The target is a GNAT family N-acetyltransferase from Streptomyces.

Target sequence: MTETTAVPAPRAVPADTGPTDGGGPSPTPTPALLTPGEAARALTDAPVRLTRGFLGLDPVTRNTALLARQITDREIRVTRYDRALLGYTVNPLQPRQVMVATTSTDPAPLEALLDFLAVYQRATSFVAEVPDGSPVLTALEGCGFIPGGILRGHLFHTGRYRDVLVLHTDREG

Starting binder sequence: MEEEEALRLLREALQNFPPEVEDLSEFYNLIKRLAKVAAKSPEVEEIFREAFEKHRKDSIRVFLASHIYRFWRERLRR

Backbone model:
Amino acid sequence: MTETTAVPAPRAVPADTGPTDGGGPSPTPTPALLTPGEAARALTDAPVRLTRGFLGLDPVTRNTALLARQITDREIRVTRYDRALLGYTVNPLQPRQVMVATTSTDPAPLEALLDFLAVYQRATSFVAEVPDGSPVLTALEGCGFIPGGILRGHLFHTGRYRDVLVLHTDREG
Amino acid sequence: MEEEEALRLLREALQNFPPEVEDLSEFYNLIKRLAKVAAKSPEVEEIFREAFEKHRKDSIRVFLASHIYRFWRERLRR
């Protein structure tokens, strides 16, 4: 007979009881949130060229306790989507604006995060900072981010100052 | 520079964002310096809140002010 035990996996999606609120969660996989400690370790273990400046953090210090505290104090949320680390933090004084970051050059994980935030956080304004020359700029551009300005010499690393690009995109609901 | 003057200049700078320019560094550094001088004042949060309300459609400058507000709250206020 059927091993119906295979059914339990989708029980968390009891659509049978769900409200009709726009199909509930996004059709894309809901990203699993890391604890601050898990996020700090993941950022420290990832390639520096992809994590430098992630949401204003400095994983180069490799001080995971400090990173975890900063993640907590700044109310940063970090998640994985496939092989990417994604993060966001809500502007405490403008709740419709969210700062985002990715460690991937692929726009798809970041696009999924933006869709999630637009629905569940009701975000309409997205901002990102990336060091000049960062490979993740490709993902931001693929999600419709456009340049909004430059912070010259804002980031110091390996004996050199590096400009930081500020980009933004709006998503109307 | 005295705390009261820094607060006045901080409010003025945040109420009168500079003209749209690609280089944001002078504005960013000015706001950061003023917030550092007035770091212990409880008025700093209200000054940022007033600016966010006035300029809420200027996503980049509100974001920059927000970044400095978070830095002040985390590092300078202590």

All structures and effects described here come from computer prediction, and real binding may differ.

What happens when the binder receives Asp23→Tyr and Ser25→Tyr? Asp23 forms a salt bridge with the target's Arg152, and Ser25 hydrogen-bonds to that arginine's backbone. The result is a predicted loss, so the starting design remains the reference, the best design so far. The binder can no longer be placed reliably. Tyrosine lacks aspartate's charge and is far bulkier than serine, so either replacement could be responsible.

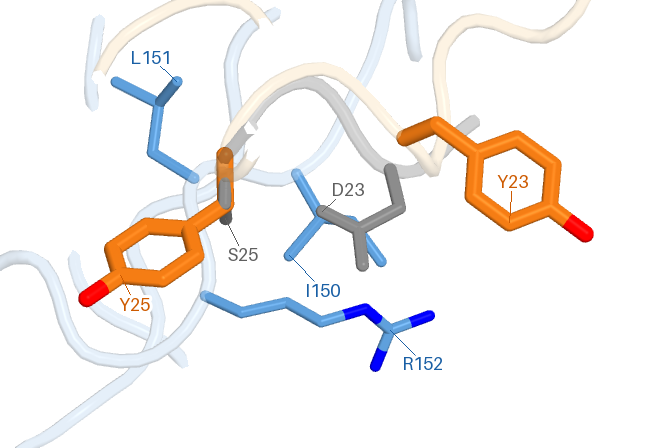
Asp23→Tyr and Ser25→Tyr near the target's Ile150 and Arg152, with old side chains gray, new ones orange and target residues blue. In every panel, a dashed line is a polar contact in that particular model; the text goes by what most predictions agree on, which may be fewer bonds.

How does the binder fare with Ile60→Asn and Phe63→Leu, both in its fourth helix? Ile60 rests against the target's Gly148 and His168, while Phe63 covers its Met99, Val127, Glu129 and Val166. The modelled interface deteriorates, and neither replacement is kept. Asn60 hydrogen-bonds to the Gly148 backbone but leaves His168, and Leu63 reaches only Met99 and Val127. The new bond probably cannot compensate for the thinner packing on the target's strands.

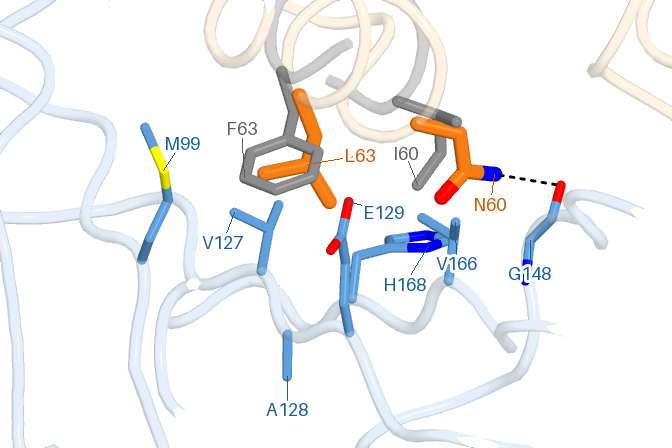
Ile60→Asn and Phe63→Leu with the target's Met99, Val127, Gly148 and His168.

What follows from Arg49→Trp with Phe63→Thr? Arg49, in the binder's third helix, leans on the target's Leu93, and Phe63 spans the patch around the target's Val127. This pair is predicted to destabilize the complex and is discarded. Trp49 still meets Leu93, though the binder's Phe52 and Tyr69 no longer do. Thr63 hydrogen-bonds to the target's Gln97 but misses Glu129 and Val166. Shrinking position 63 is again a plausible cause, though it is not tested alone.

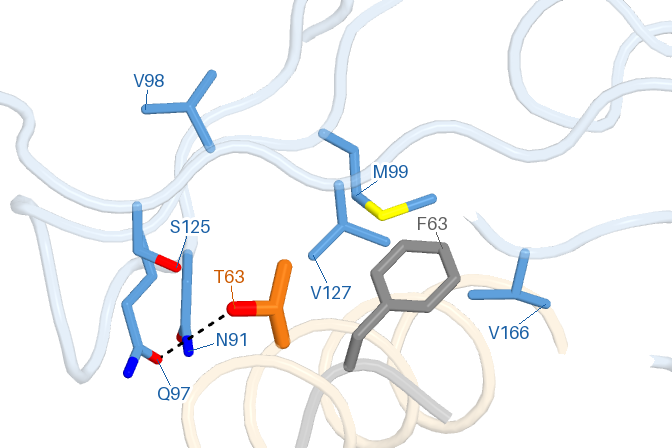
Phe63→Thr among the target's Gln97, Met99, Val127 and Val166.

What do Ser59→Asn and Phe63→Trp do? The binder's Ser59 hydrogen-bonds to the target's Ser125 and, through its own backbone, to Gln97; Phe63 lies on the neighboring strand surface. They bring a predicted gain, and this design becomes the reference. Asn59 keeps those bonds and adds others to the target's His168 and Asp170. Trp63 retains the old packing, extends to Leu151 and hydrogen-bonds to Glu129 and Gln97. A longer polar side chain and a broader ring may both help, outweighing the lost salt bridge between the binder's Glu74 and the target's Arg74.

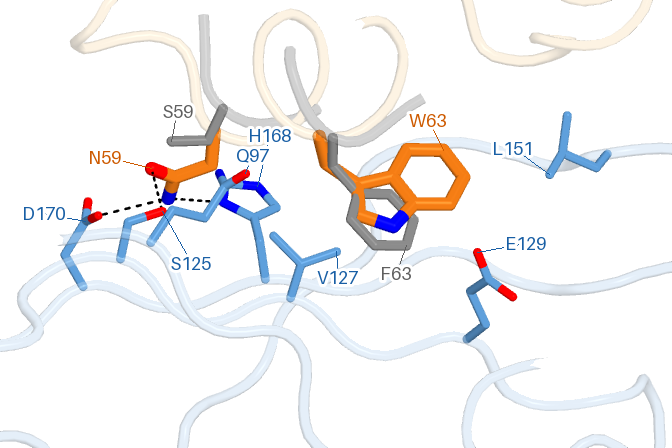
Ser59→Asn and Phe63→Trp with the target's Ser125, Glu129, Leu151, His168 and Asp170.

How does the complex respond to Ser25→Thr and Arg73→Tyr? The binder's Ser25 bonds to the backbone of the target's Arg152, while its Arg73 only grazes the target's Pro92. The prediction is essentially unchanged, and the reference stays. Thr25 preserves the bond and packs against Arg152, whereas Tyr73 finds no lasting partner. Threonine retains a hydroxyl, and Arg73 apparently has little to lose.

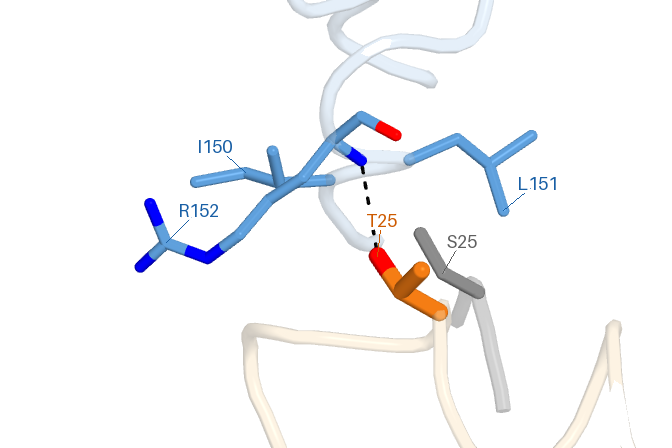
Ser25→Thr beside the target's Ile150, Leu151 and Arg152.

What is the effect of Asn59→Val with Arg70→Asp? The binder's Asn59 bonds to the target's Ser125, His168 and Asp170. Its Arg70 bonds to the backbone of the target's Arg74 and Val90 and rests on Pro92. A predicted loss follows, leaving the reference in place. Val59 keeps its backbone bond to Gln97, but its side chain can only pack, and Asp70 falls out of contact. Both replacements remove hydrogen-bond donors, which likely explains the loss.

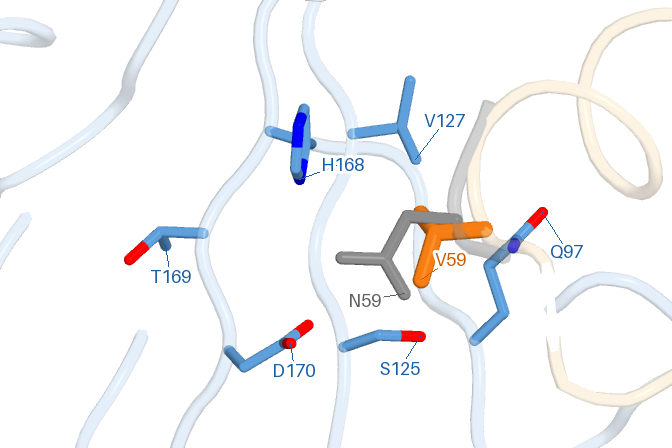
Asn59→Val with the target's Gln97, Ser125, His168 and Asp170.

Where do Leu24→Ser and Arg73→Val lead? Leu24, in the binder's second helix, sits against the target's Gly149, Leu151 and Val166 and bonds backbone to backbone with Ile150. Arg73 merely brushes the target's Pro92. The modelled interface deteriorates sharply, and the pair is dropped. No dependable binding arrangement emerges. Since position 73 has already tolerated tyrosine, the likelier cause is that small, polar serine cannot supply leucine's hydrophobic packing.

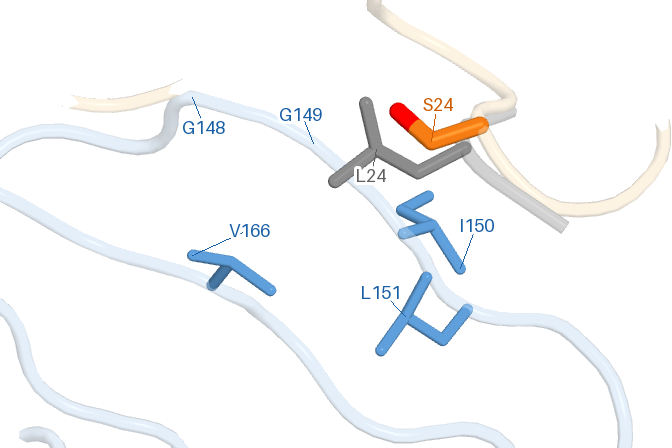
Leu24→Ser near the target's Gly149, Ile150, Leu151 and Val166.

What comes of Phe52→Tyr and Arg73→Lys? The binder's Phe52 contacts the target's Leu93, and Arg73 lies at the fringe, by the target's Pro92. The round ends in a predicted loss, so the reference holds. Tyr52 still meets Leu93 and Lys73 has no stable partner, while the binder's His67 gains a hydrogen bond to the target's Glu129 and its Glu74 regains the salt bridge. These contacts do not explain the loss.

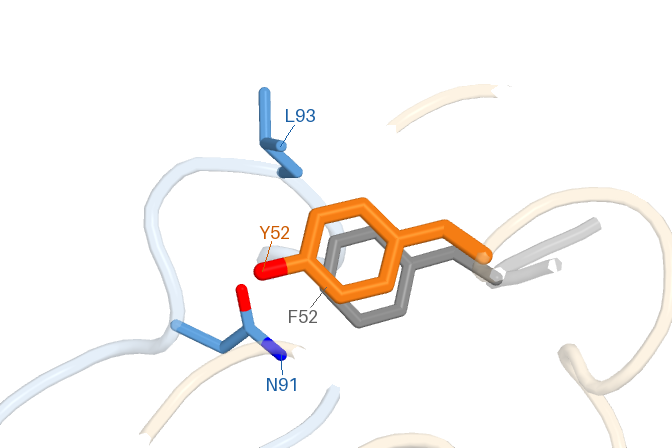
Phe52→Tyr beside the target's Asn91 and Leu93.

How do Val62→Gln and His67→Lys affect the design? In the binder's fourth helix, Val62 touches the target's Gln94 and Gln97, and His67 only skims its Glu129 and His154. Together they are predicted to stabilize the complex, and both enter the reference. Gln62 stays against Gln94, while Lys67 forms a salt bridge with Glu129. A long, positively charged side chain seems well matched to that acid, although glutamine may share the credit.

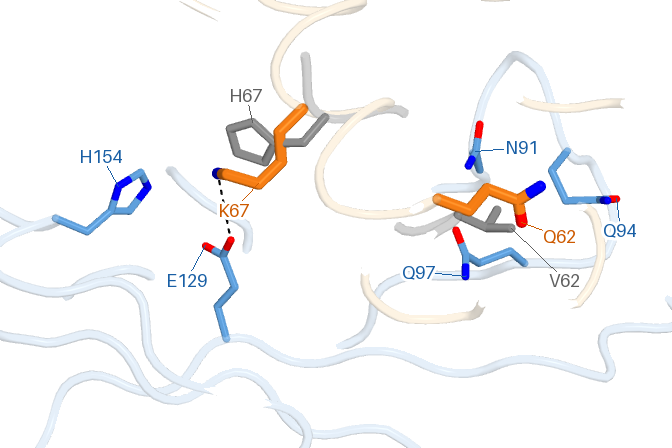
Val62→Gln and His67→Lys with the target's Gln94, Gln97, Glu129 and His154.

What results from Tyr28→Leu and Arg49→Val? The binder's Tyr28 lies against the target's Leu151 and His154, and its Arg49 against Leu93. The predicted loss is large, and neither is retained. Leu28 hardly reaches its former partners, and Val49 loses touch with the target. The shorter side chains probably fail to span the gap at these separate sites.

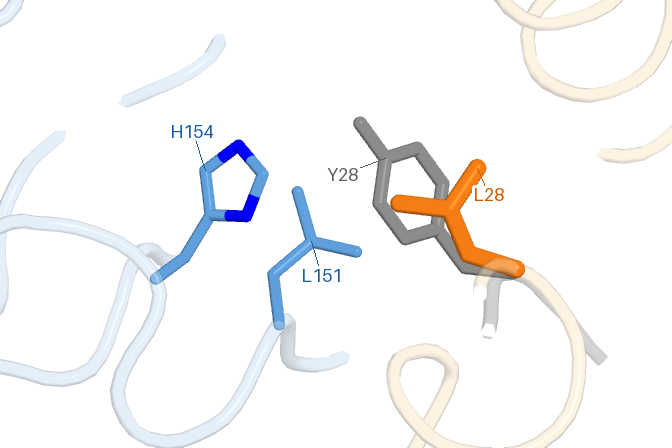
Tyr28→Leu next to the target's Leu151 and His154.

What happens with Phe52→Val and Glu74→Ala? The binder's Phe52 rests on the target's Leu93, and its Glu74 now lies near the target's Asp73, which is also negative. The modelled interface improves, making this the new reference. Val52 still meets Leu93, and Ala74 makes no lasting contact. Elsewhere, the binder's Ser66 gains a hydrogen bond to the target's Asn91 and Lys67 reaches His154, although Leu24 loses some packing. Relief of charge repulsion, a closer fit around the smaller valine, or both could account for the gain.

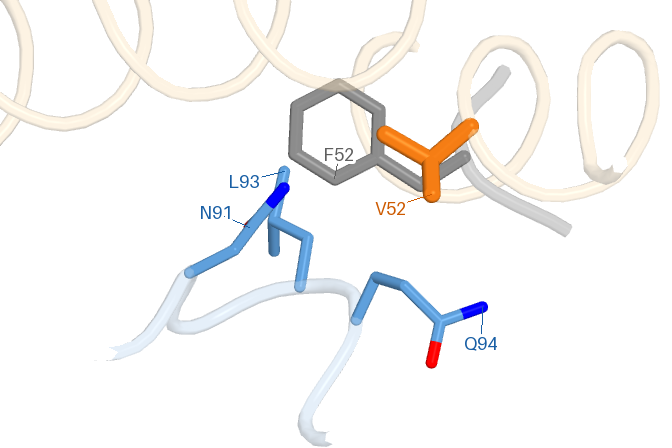
Phe52→Val by the target's Asn91, Leu93 and Gln94.

What is the outcome of Ala13→Gly with Ser66→Ala? Ala13, in the binder's first helix, has no target partner, whereas Ser66 hydrogen-bonds to the target's Asn91. The predicted effect is about neutral, and the reference is kept. Gly13 remains out of contact, and Ala66 only grazes the target's loop from Asn91 to Leu93. The serine's bond therefore appears dispensable.

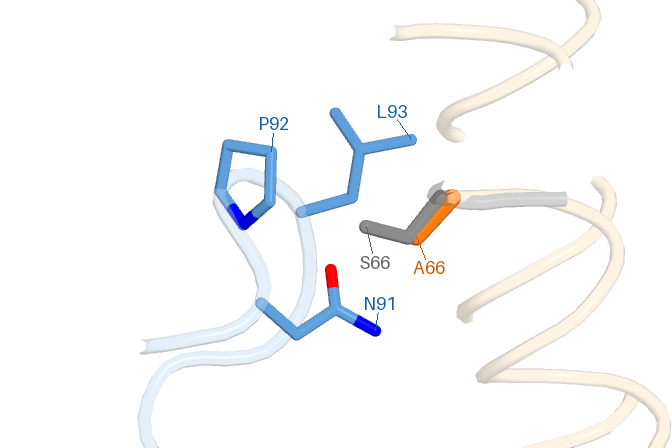
Ser66→Ala near the target's Asn91, Pro92 and Leu93.

How do Asn59→Ala and Ile60→Glu play out? The binder's Asn59 bonds to the target's Ser125, His168 and Asp170, and Ile60 contacts its Gly148 and His168. They are predicted to destabilize the complex and are set aside. Ala59 keeps only its backbone bond and some packing. Glu60 hydrogen-bonds to His168, but the binder's Trp63 loses packing against the target's Glu129, Leu151 and Val166. As with valine, stripping position 59 of its polar group may be costly, and so may the disturbance of Trp63.

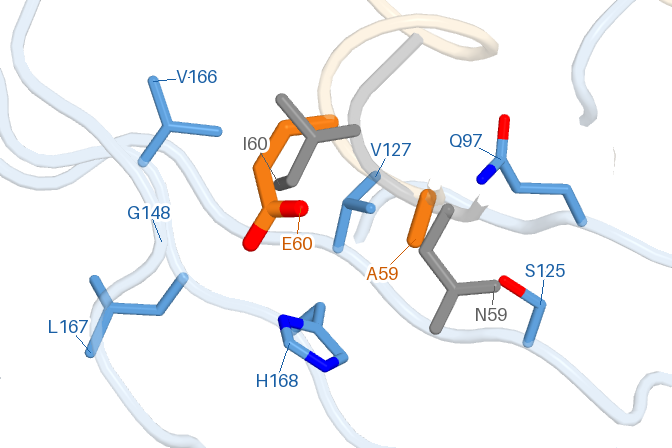
Asn59→Ala and Ile60→Glu with the target's Ser125, Gly148, Val166 and His168.

What does Arg49→Val do alongside Ile60→Leu? The binder's Arg49 touches the target's Leu93, and Ile60 its Gly148 and His168. The modelled interface deteriorates greatly, so the reference stands. Leu60 keeps those contacts and adds Val166, but Val49 again loses the target, and the binder's Arg70 gives up bonds to the target's Arg74 and Thr89. Its presence in two large losses makes Arg49→Val the main suspect, though neither round isolates it.

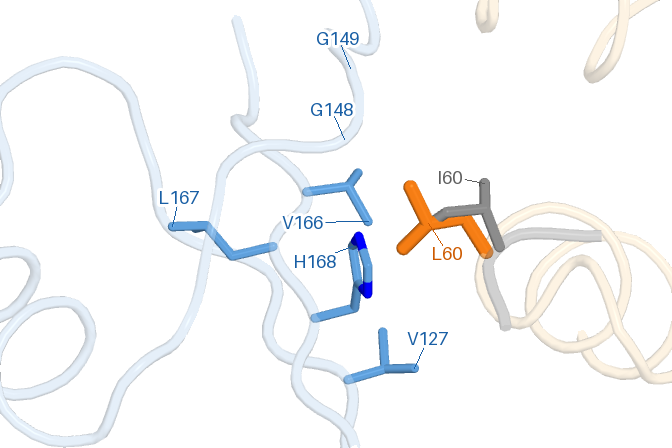
Ile60→Leu among the target's Gly148, Val166 and His168.

How does the design take Ser25→Thr with Leu30→Asn? In the binder's second helix, Ser25 bonds to the target's Arg152 backbone, and Leu30 has no regular target contact. There is no clear predicted gain or loss, and the reference remains. Thr25 maintains the bond, while Asn30 stays clear of the target, which presumably explains the tolerance.

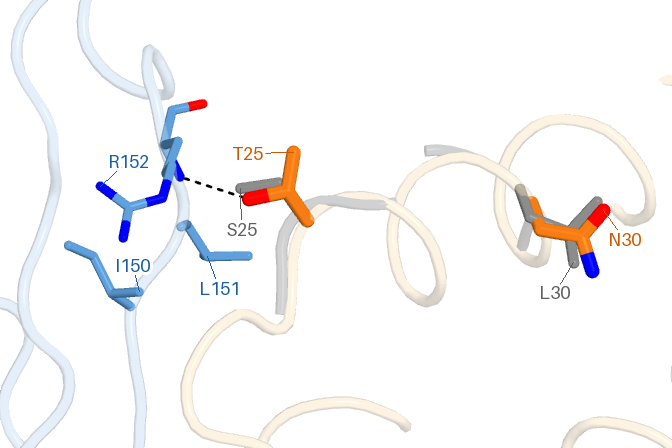
Ser25→Thr and Leu30→Asn, shown with the target's Ile150, Leu151 and Arg152.

What about Ser25→Thr with Glu26→Pro? The binder's Ser25 has the same bond to the target's Arg152, and Glu26 does not engage the target. The modelled interface holds steady, and neither replacement is adopted. Thr25 again keeps the bond, and Pro26 has no target partner. Proline often breaks helices, but may be tolerated so near the start of one.

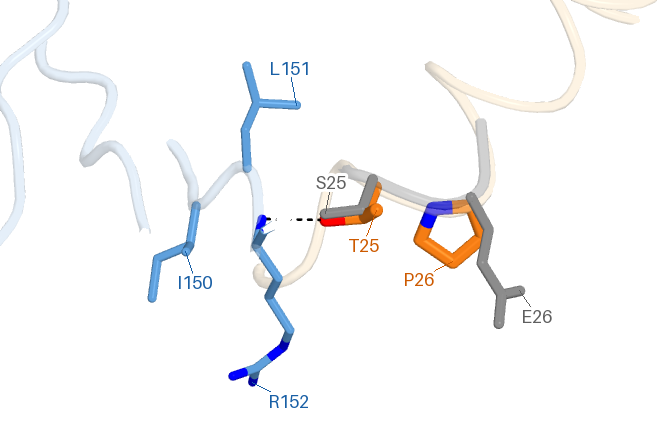
Ser25→Thr and Glu26→Pro, shown with the target's Ile150, Leu151 and Arg152.

What follows from Glu22→Lys and Gln62→Gly? Glu22, in a binder loop, rests on the target's Ile150 and pairs with its backbone, while Gln62 now bonds through its own backbone to the target's Asn91. The pair is predicted to destabilize the complex severely and is not kept. Lys22 loses contact, Gly62 only brushes Asn91 and Gln97, and the binder's Trp63 loses its bond to the target's Glu129. The charge reversal may displace the loop, and glycine may loosen the helix.

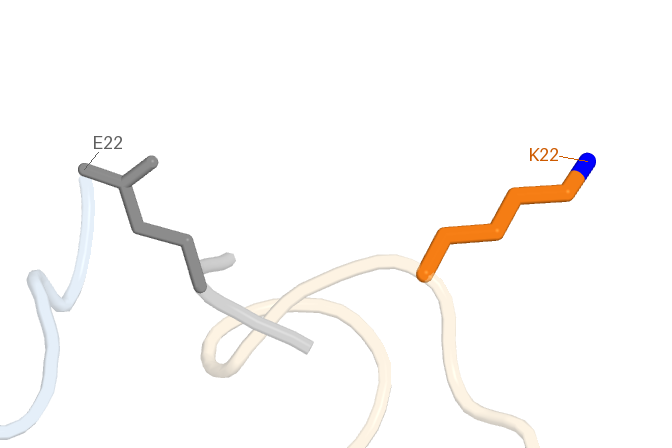
Glu22→Lys, with the old binder laid onto the new pose and no target residue near enough to draw.

The best design overall carries Phe52→Val, Ser59→Asn, Val62→Gln, Phe63→Trp, His67→Lys and Glu74→Ala. It shows a large predicted gain over the start, and its interface is modelled with confidence.

Final binder sequence: MEEEEALRLLREALQNFPPEVEDLSEFYNLIKRLAKVAAKSPEVEEIFREAVEKHRKDNIRQWLASKIYRFWRARLRR

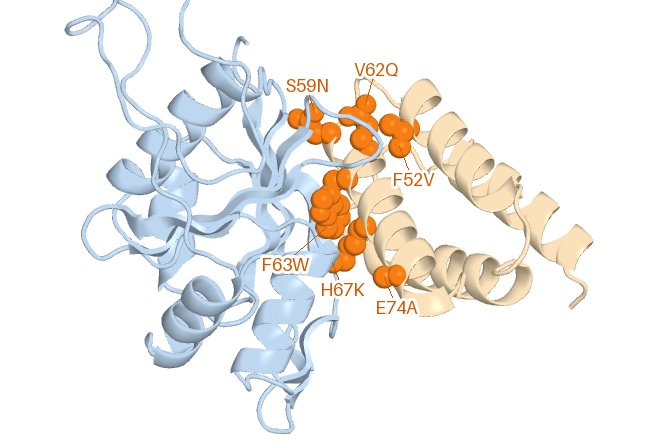
The whole final complex, with the target pale blue, the binder pale orange and side chains that differ from the start as orange spheres.

Although replacements were tried only in pairs, the predictions favor a binder whose fourth helix covers the target's strands. They point to a large aromatic, tryptophan, at binder position 63 over the target's Val127, Leu151 and Val166, and to asparagine at 59 for its Ser125, His168 and Asp170. Isoleucine at 60 suits the target's Gly148, lysine at 67 complements its Glu129, and arginine at 70 bonds to its backbone.

Along the target's stretch from Gly149 to His154, the predictions favor keeping the binder's Glu22, Asp23, hydrophobic Leu24 and aromatic Tyr28, with a small hydroxyl side chain at 25. The target's Leu93 appears to need a long side chain at binder position 49, while valine suffices at 52. The predictions disfavor shrinking binder positions 24, 28, 49 or 63, removing the polar group at 59, placing glycine at 62, reversing the charge at 22 or 70, and leaving an acid near the target's Asp73.